The site on this Enterococcus CENP-V/GFA domain-containing protein poses a problem of mixed chemistry. Its hydrophobic side chains lie scattered among acids, amides and lysines, with much of the surface formed by loops, so a binder has to cover nonpolar patches while accommodating their polar neighbours. The binder here is a 123-residue nanobody. All structures and binding outcomes are computed predictions, not measurements.

Target sequence: MDVSGSCLCGKVTINLTGVAKEITVCHCSLCQKFHGGPMFALAPCAEDQIALQGAKWLRRYDSSEWAQRGFCSQCGSSLFFYLKEAHTYFFAAGLFGNLPEAVLTEEIYTKDQPHFYHFAEPTTRWQKLQNP

Starting nanobody: EVQLVESGGGLVQPGRSLTLSCAASGFTSRIILSGWYRQAPGKQRELVAAILGGETEYADSVKGRFTISRDNAKNSIYLQMNSLRPEDTALYYCAILLPVRGSDGASRLEWYWGQGTQVTVSS

Predicted complex (target, then binder):
Amino acid sequence: MDVSGSCLCGKVTINLTGVAKEITVCHCSLCQKFHGGPMFALAPCAEDQIALQGAKWLRRYDSSEWAQRGFCSQCGSSLFFYLKEAHTYFFAAGLFGNLPEAVLTEEIYTKDQPHFYHFAEPTTRWQKLQNP
Amino acid sequence: EVQLVESGGGLVQPGRSLTLSCAASGFTSRIILSGWYRQAPGKQRELVAAILGGETEYADSVKGRFTISRDNAKNSIYLQMNSLRPEDTALYYCAILLPVRGSDGASRLEWYWGQGTQVTVSS
């Protein structure tokens, strides 16, 4: 699917091409802190799939030696999780509105999932990373 | 074509050590996750050790005895297995997670597996 979205204030706009419709939710403790809840992640995007405007408002936080988390410096919106070595972006699904083709199919790091919520959607659930 | 080739398995006595090696080839994207998994007869496949970025994870049963490492220049993944026990007997698989483009043009994460190398720990 080809999708368009923005941060809350509209200063960062993002166009993605060729994104798979399957959404993964990460329950890990770092996602909980950064997003204020689990991260609803779009399928991975390579740099050639991404058109971002407003880069002067994009800030990157080196959350570990191997990963960055992007956010808008104006409004604080969480934008993406980035794997440095793989050059791979996972955008927050909420930036793109309803996403009528998207489906929640997978949950990872369920070992860190707070007890106060669960999803009705039938998903494949992993205690940690995917183990097919 | 993505290929993973494991080596270093064999028959060893309890308390001894083995080093497993995995050579990965046939791709240009960077590896997201590297790991070793094992399957004993009649059991489900289980995680032994994995590297995601610079962080490692281990199964509780192998912590302190096994060490995963990688050589990015060679695309090789290693498992050092010390103080081996009979319950470590299994077929050991190397696995990687890569970003790939599907035929529909969408990017997805795909798992690739080796054929496995047998480790048998017995007197």
């Amino acid at each position: 699917m080809d999708v368009s979205g923005s941060c809350l204030c509209g200063k960062v706009t993002i166009n993605l091409t060729g994104v798979a419709k399957e959404i993964t939710v990460c329950h890990c403790s770092l996602c909980q802190k950064f997003h204020g809840g689990p991260m609803f992640a779009l399928a991975p995007c390579a740099e050639d799939q991404i058109a971002l405007q407003g880069a002067k408002w994009l800030r990157r936080y080196d959350s570990s030696e191997w990963a960055q988390r992007g956010f808008c410096s104006q409004c604080g919106s969480s934008l993406f999780f980035y794997l440095k070595e793989a050059h791979t972006y996972f955008f927050a699904a909420g930036l793109f509105g309803n996403l009528p083709e998207a489906v929640l199919t997978e949950e990872i790091y369920t070992k860190d999932q707070p007890h106060f919520y669960h999803f009705a959607e039938p998903t494949t659930r992993w205690q940690k990373l995917q183990n097919p | 074509e993505v290929q993973l080739v494991e080596s270093g398995g064999g028959l060893v006595q309890p308390g001894r050590s083995l080093t497993l090696s995995c050579a990965a080839s046939g791709f240009t994207s960077r590896i997201i996750l590297s790991g070793w998994y094992r399957q004993a007869p009649g059991k489900q496949r289980e995680l032994v050790a994995a590297i995601l970025g610079g962080e490692t994870e281990y199964a509780d049963s192998v912590k302190g005895r096994f060490t995963i490492s990688r050589d990015n220049a060679k695309n090789s993944i290693y498992l050092q297995m010390n103080s081996l026990r009979p319950e470590d007997t299994a077929l050991y698989y190397c696995a990687i997670l890569l970003p790939v483009r599907g035929s529909d043009g969408a990017s997805r994460l795909e798992w690739y597996w080796g054929q496995g190398t047998q480790v048998t720990v017995s007197s």

Numbering is sequential along each chain and follows no antibody scheme. At the start, CDR1 lies against the target's Glu85 and Ala86, and CDR2 meets its Trp66, Lys128 and Leu129. CDR3 reaches the region around target Ala20, Pro44 and Asp48, while the framework holds the target's terminal Asn131 and Pro132. Each variant is made from the best design so far, the incumbent, and compared with it.

## Variant 1: positions 53 and 108

Changing glycine 53 to asparagine and arginine 108 to tyrosine leaves the binder's predicted affinity about the same. Asn53 rests against target Trp66, which the glycine only grazed. Tyr108 still covers target Ala20 but gives up the salt bridge to Glu22. Elsewhere, binder Arg30 leaves target Ala86, and binder Ser107 loses its backbone hydrogen bond to target Gly18. Gains and losses may cancel, and neither edit is kept.

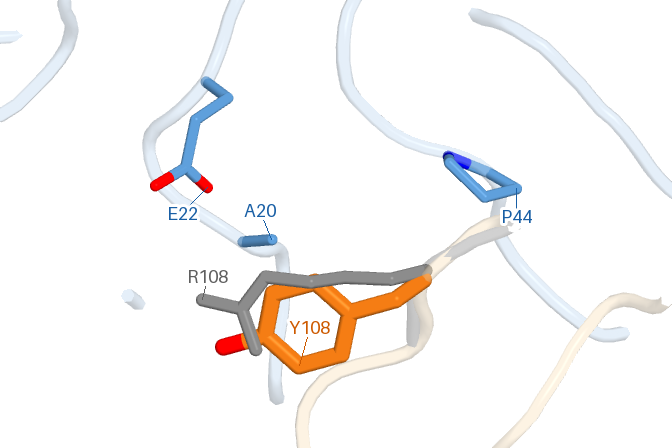
Arginine 108 to tyrosine beside target Ala20, Glu22 and Pro44, with the old side chain gray, the new one orange and target residues blue. Only one of the repeated predictions is pictured each time, with dashes for its possible hydrogen bonds; the text counts only contacts that most of the models share.

## Variant 2: position 111

The edit is tryptophan 111 to tyrosine, and modelled affinity is roughly maintained. Either ring lets this CDR3 position lie against target Gln130 and Pro132, and tyrosine adds a hydrogen bond to the Gln130 backbone. That bond brings no evident advantage, so the starting design remains the incumbent.

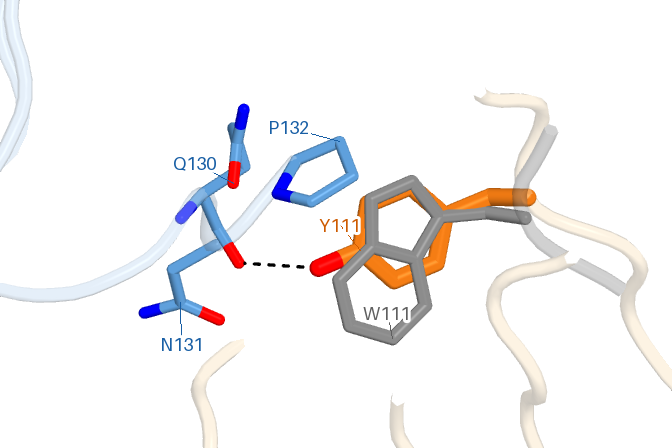
Tryptophan 111 to tyrosine, with target Gln130, Asn131 and Pro132.

## Variant 3: positions 30 and 32

With arginine 30 to tyrosine and isoleucine 32 to valine, both in CDR1, expected affinity stays about where it was. Tyr30 trades a hydrogen bond to the target's Glu85 backbone for broader packing across Glu85, Ala86 and His87. Val32, like the isoleucine, only skims target Leu83, Ala86 and Thr88. Binder Glu57 gains contact with target Tyr109. Neither edit is carried forward.

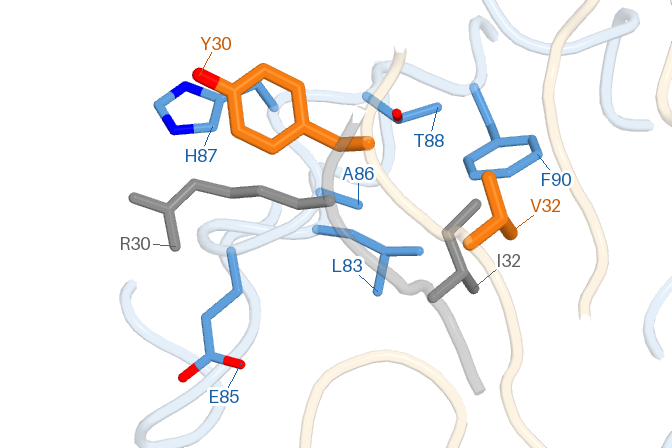
Arginine 30 to tyrosine and isoleucine 32 to valine, near target Leu83, Glu85, Ala86, His87 and Thr88.

## Variant 4: positions 32 and 54

With isoleucine 32 to leucine and glycine 54 to valine, the binder is predicted to hold the target more loosely. In the incumbent, Ile32 brushes target Leu83, Ala86 and Thr88, and Gly54 in CDR2 scarcely reaches target Trp66. The variant yields no reliable pose, so contacts cannot explain the loss or assign it to either edit. Both are dropped.

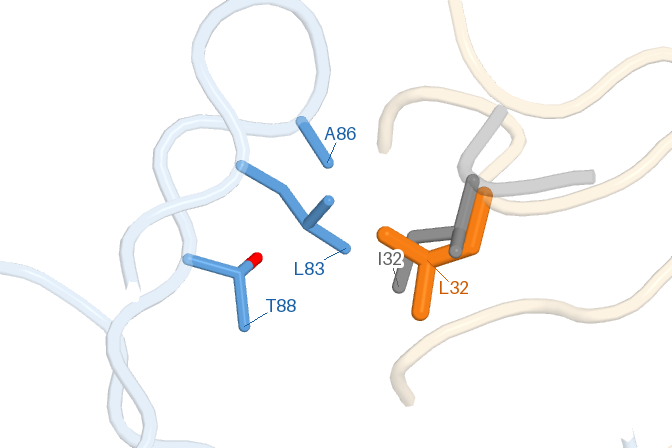
Isoleucine 32 to leucine, with target Leu83, Ala86 and Thr88.

## Variant 5: positions 55 and 101

By the model's reckoning, glutamate 55 to serine plus arginine 101 to serine makes a weaker binder than the incumbent. Before the edits, Glu55 in CDR2 leans on target Trp66, while Arg101 in CDR3 forms a salt bridge with target Asp48 and lies against Gln49. Serine may be too short for one or both roles, but the variant's placement is too uncertain to tell. The incumbent stands.

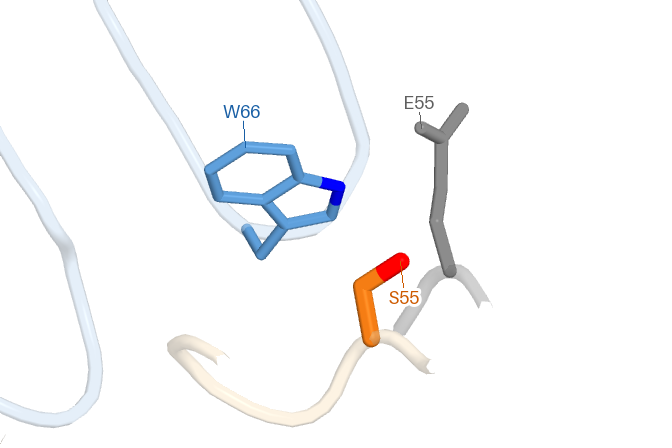
Glutamate 55 to serine, beside target Trp66.

## Variant 6: position 106

The binder with alanine 106 to proline underperforms the incumbent in the prediction. Ala106, in CDR3, sits against target Ala20, and no trustworthy pose emerges with proline. Its ring restricts the backbone and removes an amide hydrogen, which could disturb the neighbouring backbone bond between binder Ser107 and target Gly18. The edit is discarded.

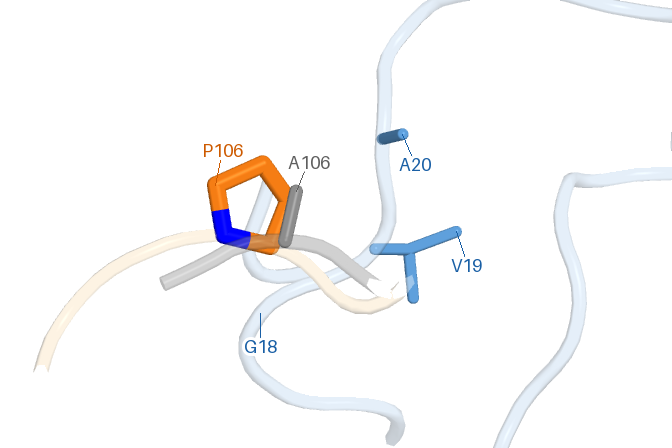
Alanine 106 to proline, with target Gly18, Val19 and Ala20.

## Variant 7: positions 30 and 106

Changing arginine 30 to proline and alanine 106 to isoleucine greatly increases predicted affinity. Pro30 keeps the packing against target Ala86 but loses the hydrogen bond to the Glu85 backbone. Ile106 covers target Gly18 as well as Ala20, plausibly because those small residues leave room for a larger nonpolar group.

Elsewhere, binder Arg45 and Tyr58 gain backbone hydrogen bonds to target Asn131 and Lys128 respectively, and binder Glu57 settles against target Tyr109. Binder Arg108 loses its contact with target Ala20 and its salt bridge to Glu22, which suggests these are dispensable. Neither edit can be credited alone, and both pass into the new incumbent.

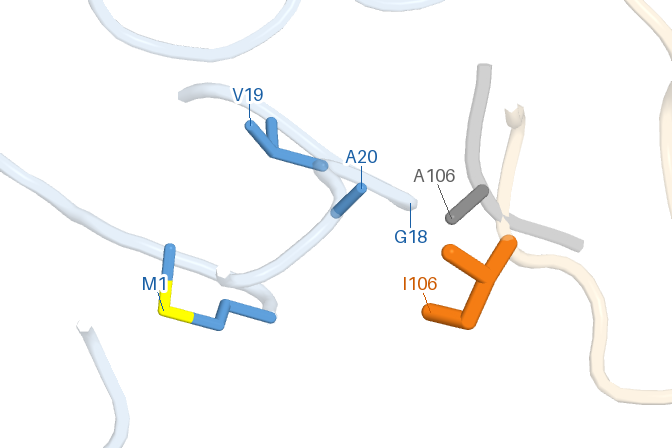
Alanine 106 to isoleucine, with target Met1, Gly18, Val19 and Ala20.

## Variant 8: position 111

The edit is again tryptophan 111 to tyrosine, and on this incumbent computed affinity worsens. Tyr111 touches target Pro132 but no longer Gln130, and the hydrogen bond of variant 2 is absent. Binder Trp113 also loses contact with target Pro132. The smaller ring seems tolerable only when it can keep its hold on the target's tail, so tryptophan stays.

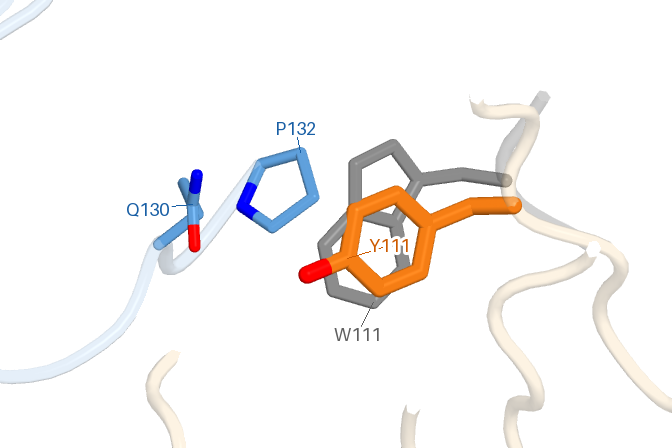
Tryptophan 111 to tyrosine, beside target Gln130 and Pro132.

## Variant 9: position 33

With leucine 33 to tryptophan in CDR1, the binder's modelled affinity falls. Leucine nestles against target Leu129, whereas the larger indole hardly meets it. Binder Tyr37 shifts its hydrogen bond from target Gln130 to Asn131, and binder Arg45 and Glu57 lose theirs to target Asn131 and Tyr109. New contacts with target Lys128 and Gln49 apparently do not make up for the poorer fit. Leu33 is retained.

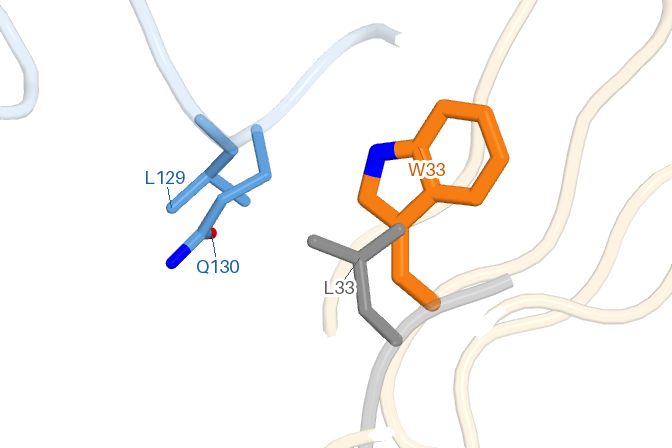
Leucine 33 to tryptophan, with target Leu129 and Gln130.

## Variant 10: position 32

With isoleucine 32 to valine alone, the nanobody is expected to bind far more loosely. In this incumbent Ile32 presses against target Thr88, which the shorter valine only grazes. Binder Arg45 also loses its backbone bond to target Asn131, although binder Glu57 gains a salt bridge to target Lys128 and binder Ser107 a hydrogen bond to target Gln49.

The same edit may have been tolerated in variant 3 because there was little packing to lose, or because Tyr30 compensated. The contacts only partly explain so large a drop here. Ile32 stays.

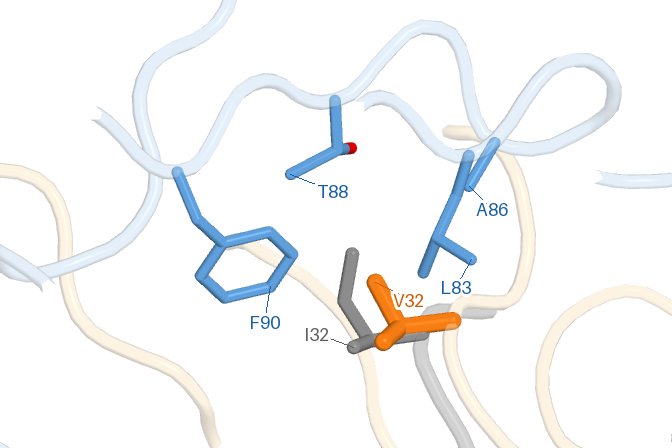
Isoleucine 32 to valine, among target Leu83, Ala86, Thr88 and Phe90.

## Variant 11: position 54

By the model's reckoning, glycine 54 to phenylalanine gives a far weaker binder than the incumbent. Where glycine lightly touched target Trp66, the ring lies against Glu65, an acidic partner for a nonpolar group. Binder Ser107 again gains a hydrogen bond to target Gln49. CDR2 may need glycine's small size or backbone freedom here, and the edit is dropped.

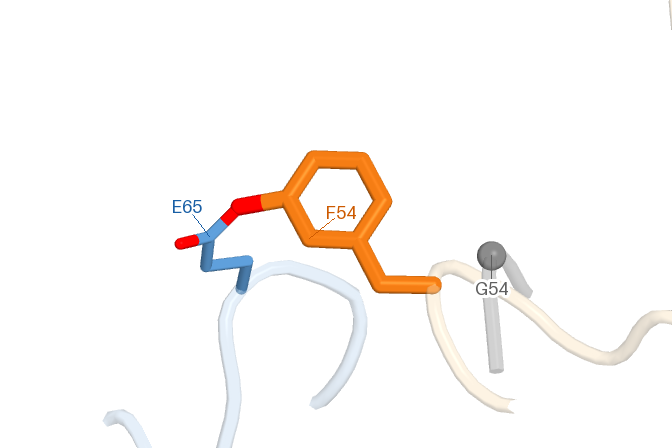
Glycine 54 to phenylalanine near target Glu65, with the old binder overlaid on the new pose.

## Variant 12: position 55

The binder with glutamate 55 to methionine is predicted to outbind the incumbent. Glutamate packed only against target Trp66, while methionine also reaches Tyr109 and Leu129. A flexible, uncharged side chain probably suits this aromatic and aliphatic patch better than a carboxylate, which is costly to strip of water. Nearby, binder Glu57 leaves target Leu129 to pack and form a salt bridge with Lys128. Met55 joins Pro30 and Ile106 in the new incumbent.

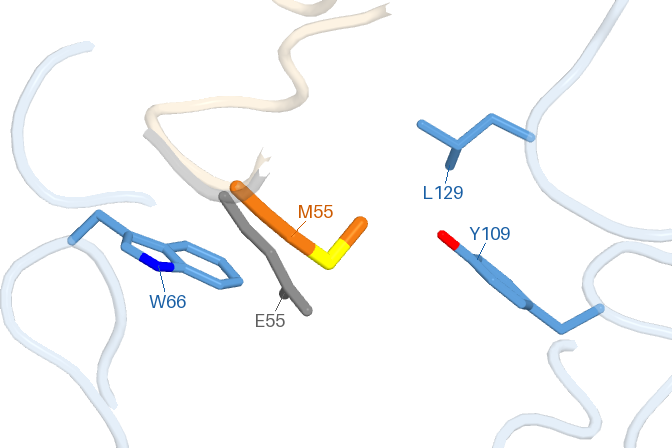
Glutamate 55 to methionine, with target Trp66, Tyr109 and Leu129.

## Variant 13: positions 101 and 107

Changing arginine 101 to asparagine and serine 107 to arginine hardly alters predicted affinity. Asn101 makes no lasting contact, but Arg107 takes over the salt bridge to target Asp48 and the packing against Gln49. It also hydrogen bonds to that glutamine and preserves the backbone bond to target Gly18. CDR3 can apparently supply the positive charge from either position. The incumbent is unchanged.

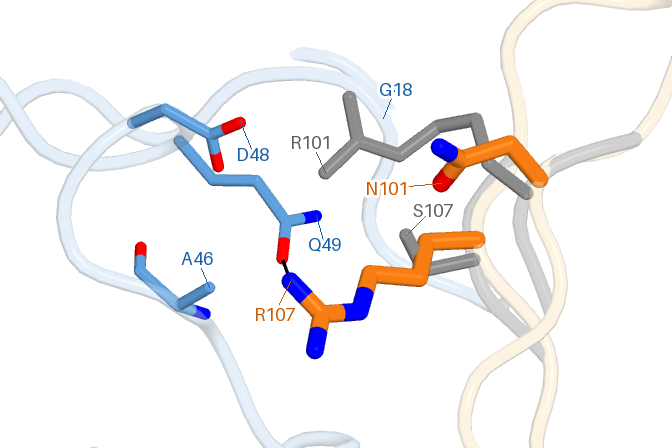
Serine 107 to arginine and arginine 101 to asparagine, with target Gly18, Ala46, Asp48 and Gln49.

## Variant 14: position 54

The edit is glycine 54 to leucine, and computed affinity worsens sharply. Leu54 and its binder neighbour Leu52 now both pack against target Trp66, while binder Arg45 loses its backbone bond to target Asn131. Even with a chemically suitable partner, a side chain here is costly, which again suggests a constraint on space or loop shape. Gly54 is retained.

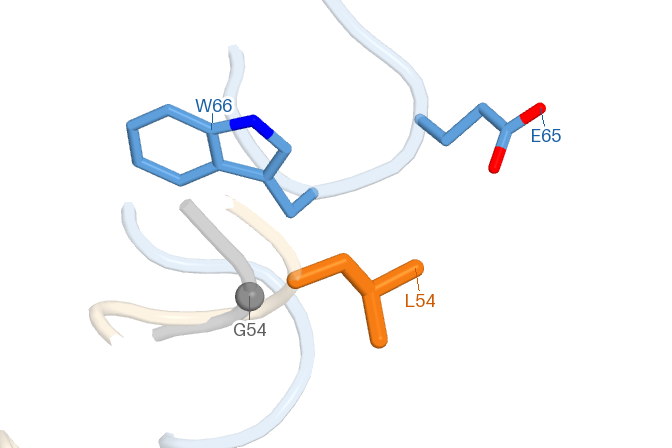
Glycine 54 to leucine, beside target Glu65 and Trp66.

## Variant 15: positions 33 and 50

With leucine 33 to valine and alanine 50 to valine, expected affinity falls. Val33 loses leucine's contact with target Leu129, and Val50 in CDR2 only skims that residue, as alanine did. Binder Tyr37 gains packing against target Pro132. Uncovering target Leu129 would fit both this result and variant 9, though the two edits are not separated. Neither is kept.

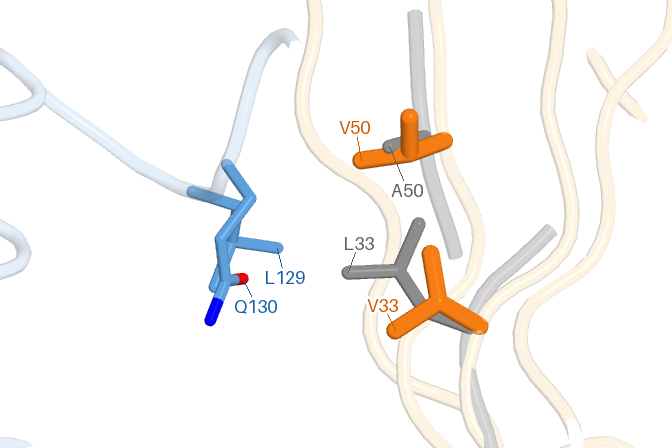
Leucine 33 to valine and alanine 50 to valine, with target Leu129 and Gln130.

## Variant 16: positions 54 and 106

With glycine 54 to tyrosine and isoleucine 106 to histidine, the nanobody is predicted to bind far more loosely. No dependable pose shows what becomes of the glancing contact with target Trp66 or the packing over target Gly18 and Ala20. Replacing binder Gly54 could be enough, judging by variants 11 and 14, so the effect of the more polar histidine is unknown. The incumbent stands.

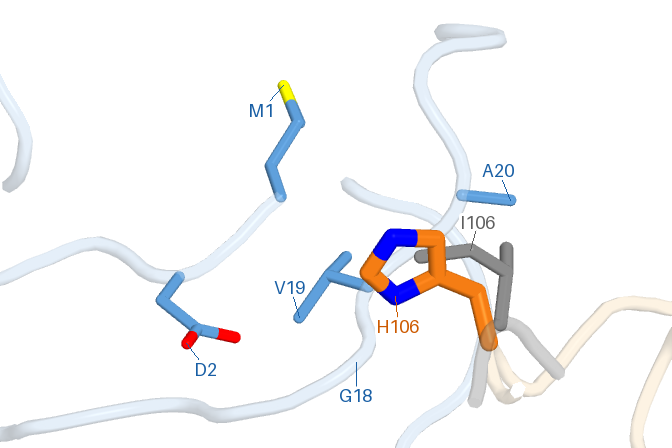
Isoleucine 106 to histidine, near target Met1, Asp2, Gly18, Val19 and Ala20.

## The resulting design and what the target wants

The best design is variant 12, which carries arginine 30 to proline, glutamate 55 to methionine and alanine 106 to isoleucine. It is predicted to bind far better than the start, and its interface is modelled with confidence.

Final nanobody: EVQLVESGGGLVQPGRSLTLSCAASGFTSPIILSGWYRQAPGKQRELVAAILGGMTEYADSVKGRFTISRDNAKNSIYLQMNSLRPEDTALYYCAILLPVRGSDGISRLEWYWGQGTQVTVSS

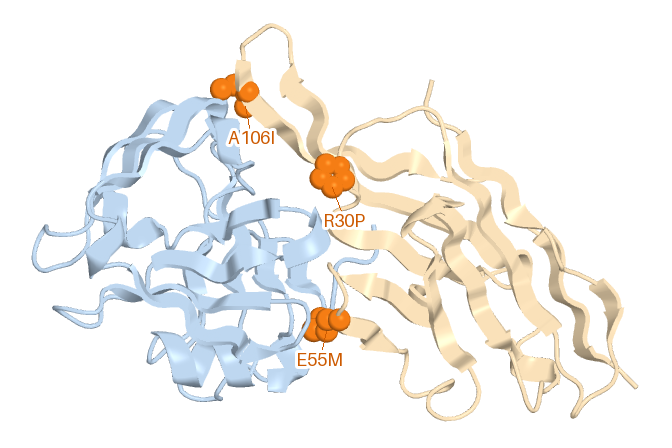
The whole final complex, with the target pale blue, the binder pale orange and side chains that differ from the start as orange spheres.

The predictions favor closely fitted nonpolar side chains on the binder: methionine at 55 across target Trp66, Tyr109 and Leu129, leucine at 33 on target Leu129, isoleucine at 32 on target Thr88, and tryptophan at 111 on target Pro132. They also favor binder Pro30 and Ile106 as a pair, the first against target Ala86 and the second over target Gly18 and Ala20.

Around this packing, the favored design pairs charges. A CDR3 arginine meets target Asp48, from position 101 or, about equally well, 107. Binder Glu57 and Asp60 meet target Lys128, binder Arg70 meets target Glu85, and framework Tyr37, Arg45 and Leu47 hydrogen bond to the target's tail, although no edit tests these six positions.

The predictions disfavor replacing binder Gly54, shortening Ile32, putting proline at 106, and exchanging Leu33 for tryptophan or probably valine. They also weigh against tyrosine at 111 once Pro30 and Ile106 are present, and against serine at both 55 and 101. Added nonpolar bulk appears to be favored only where the existing pose has room for it.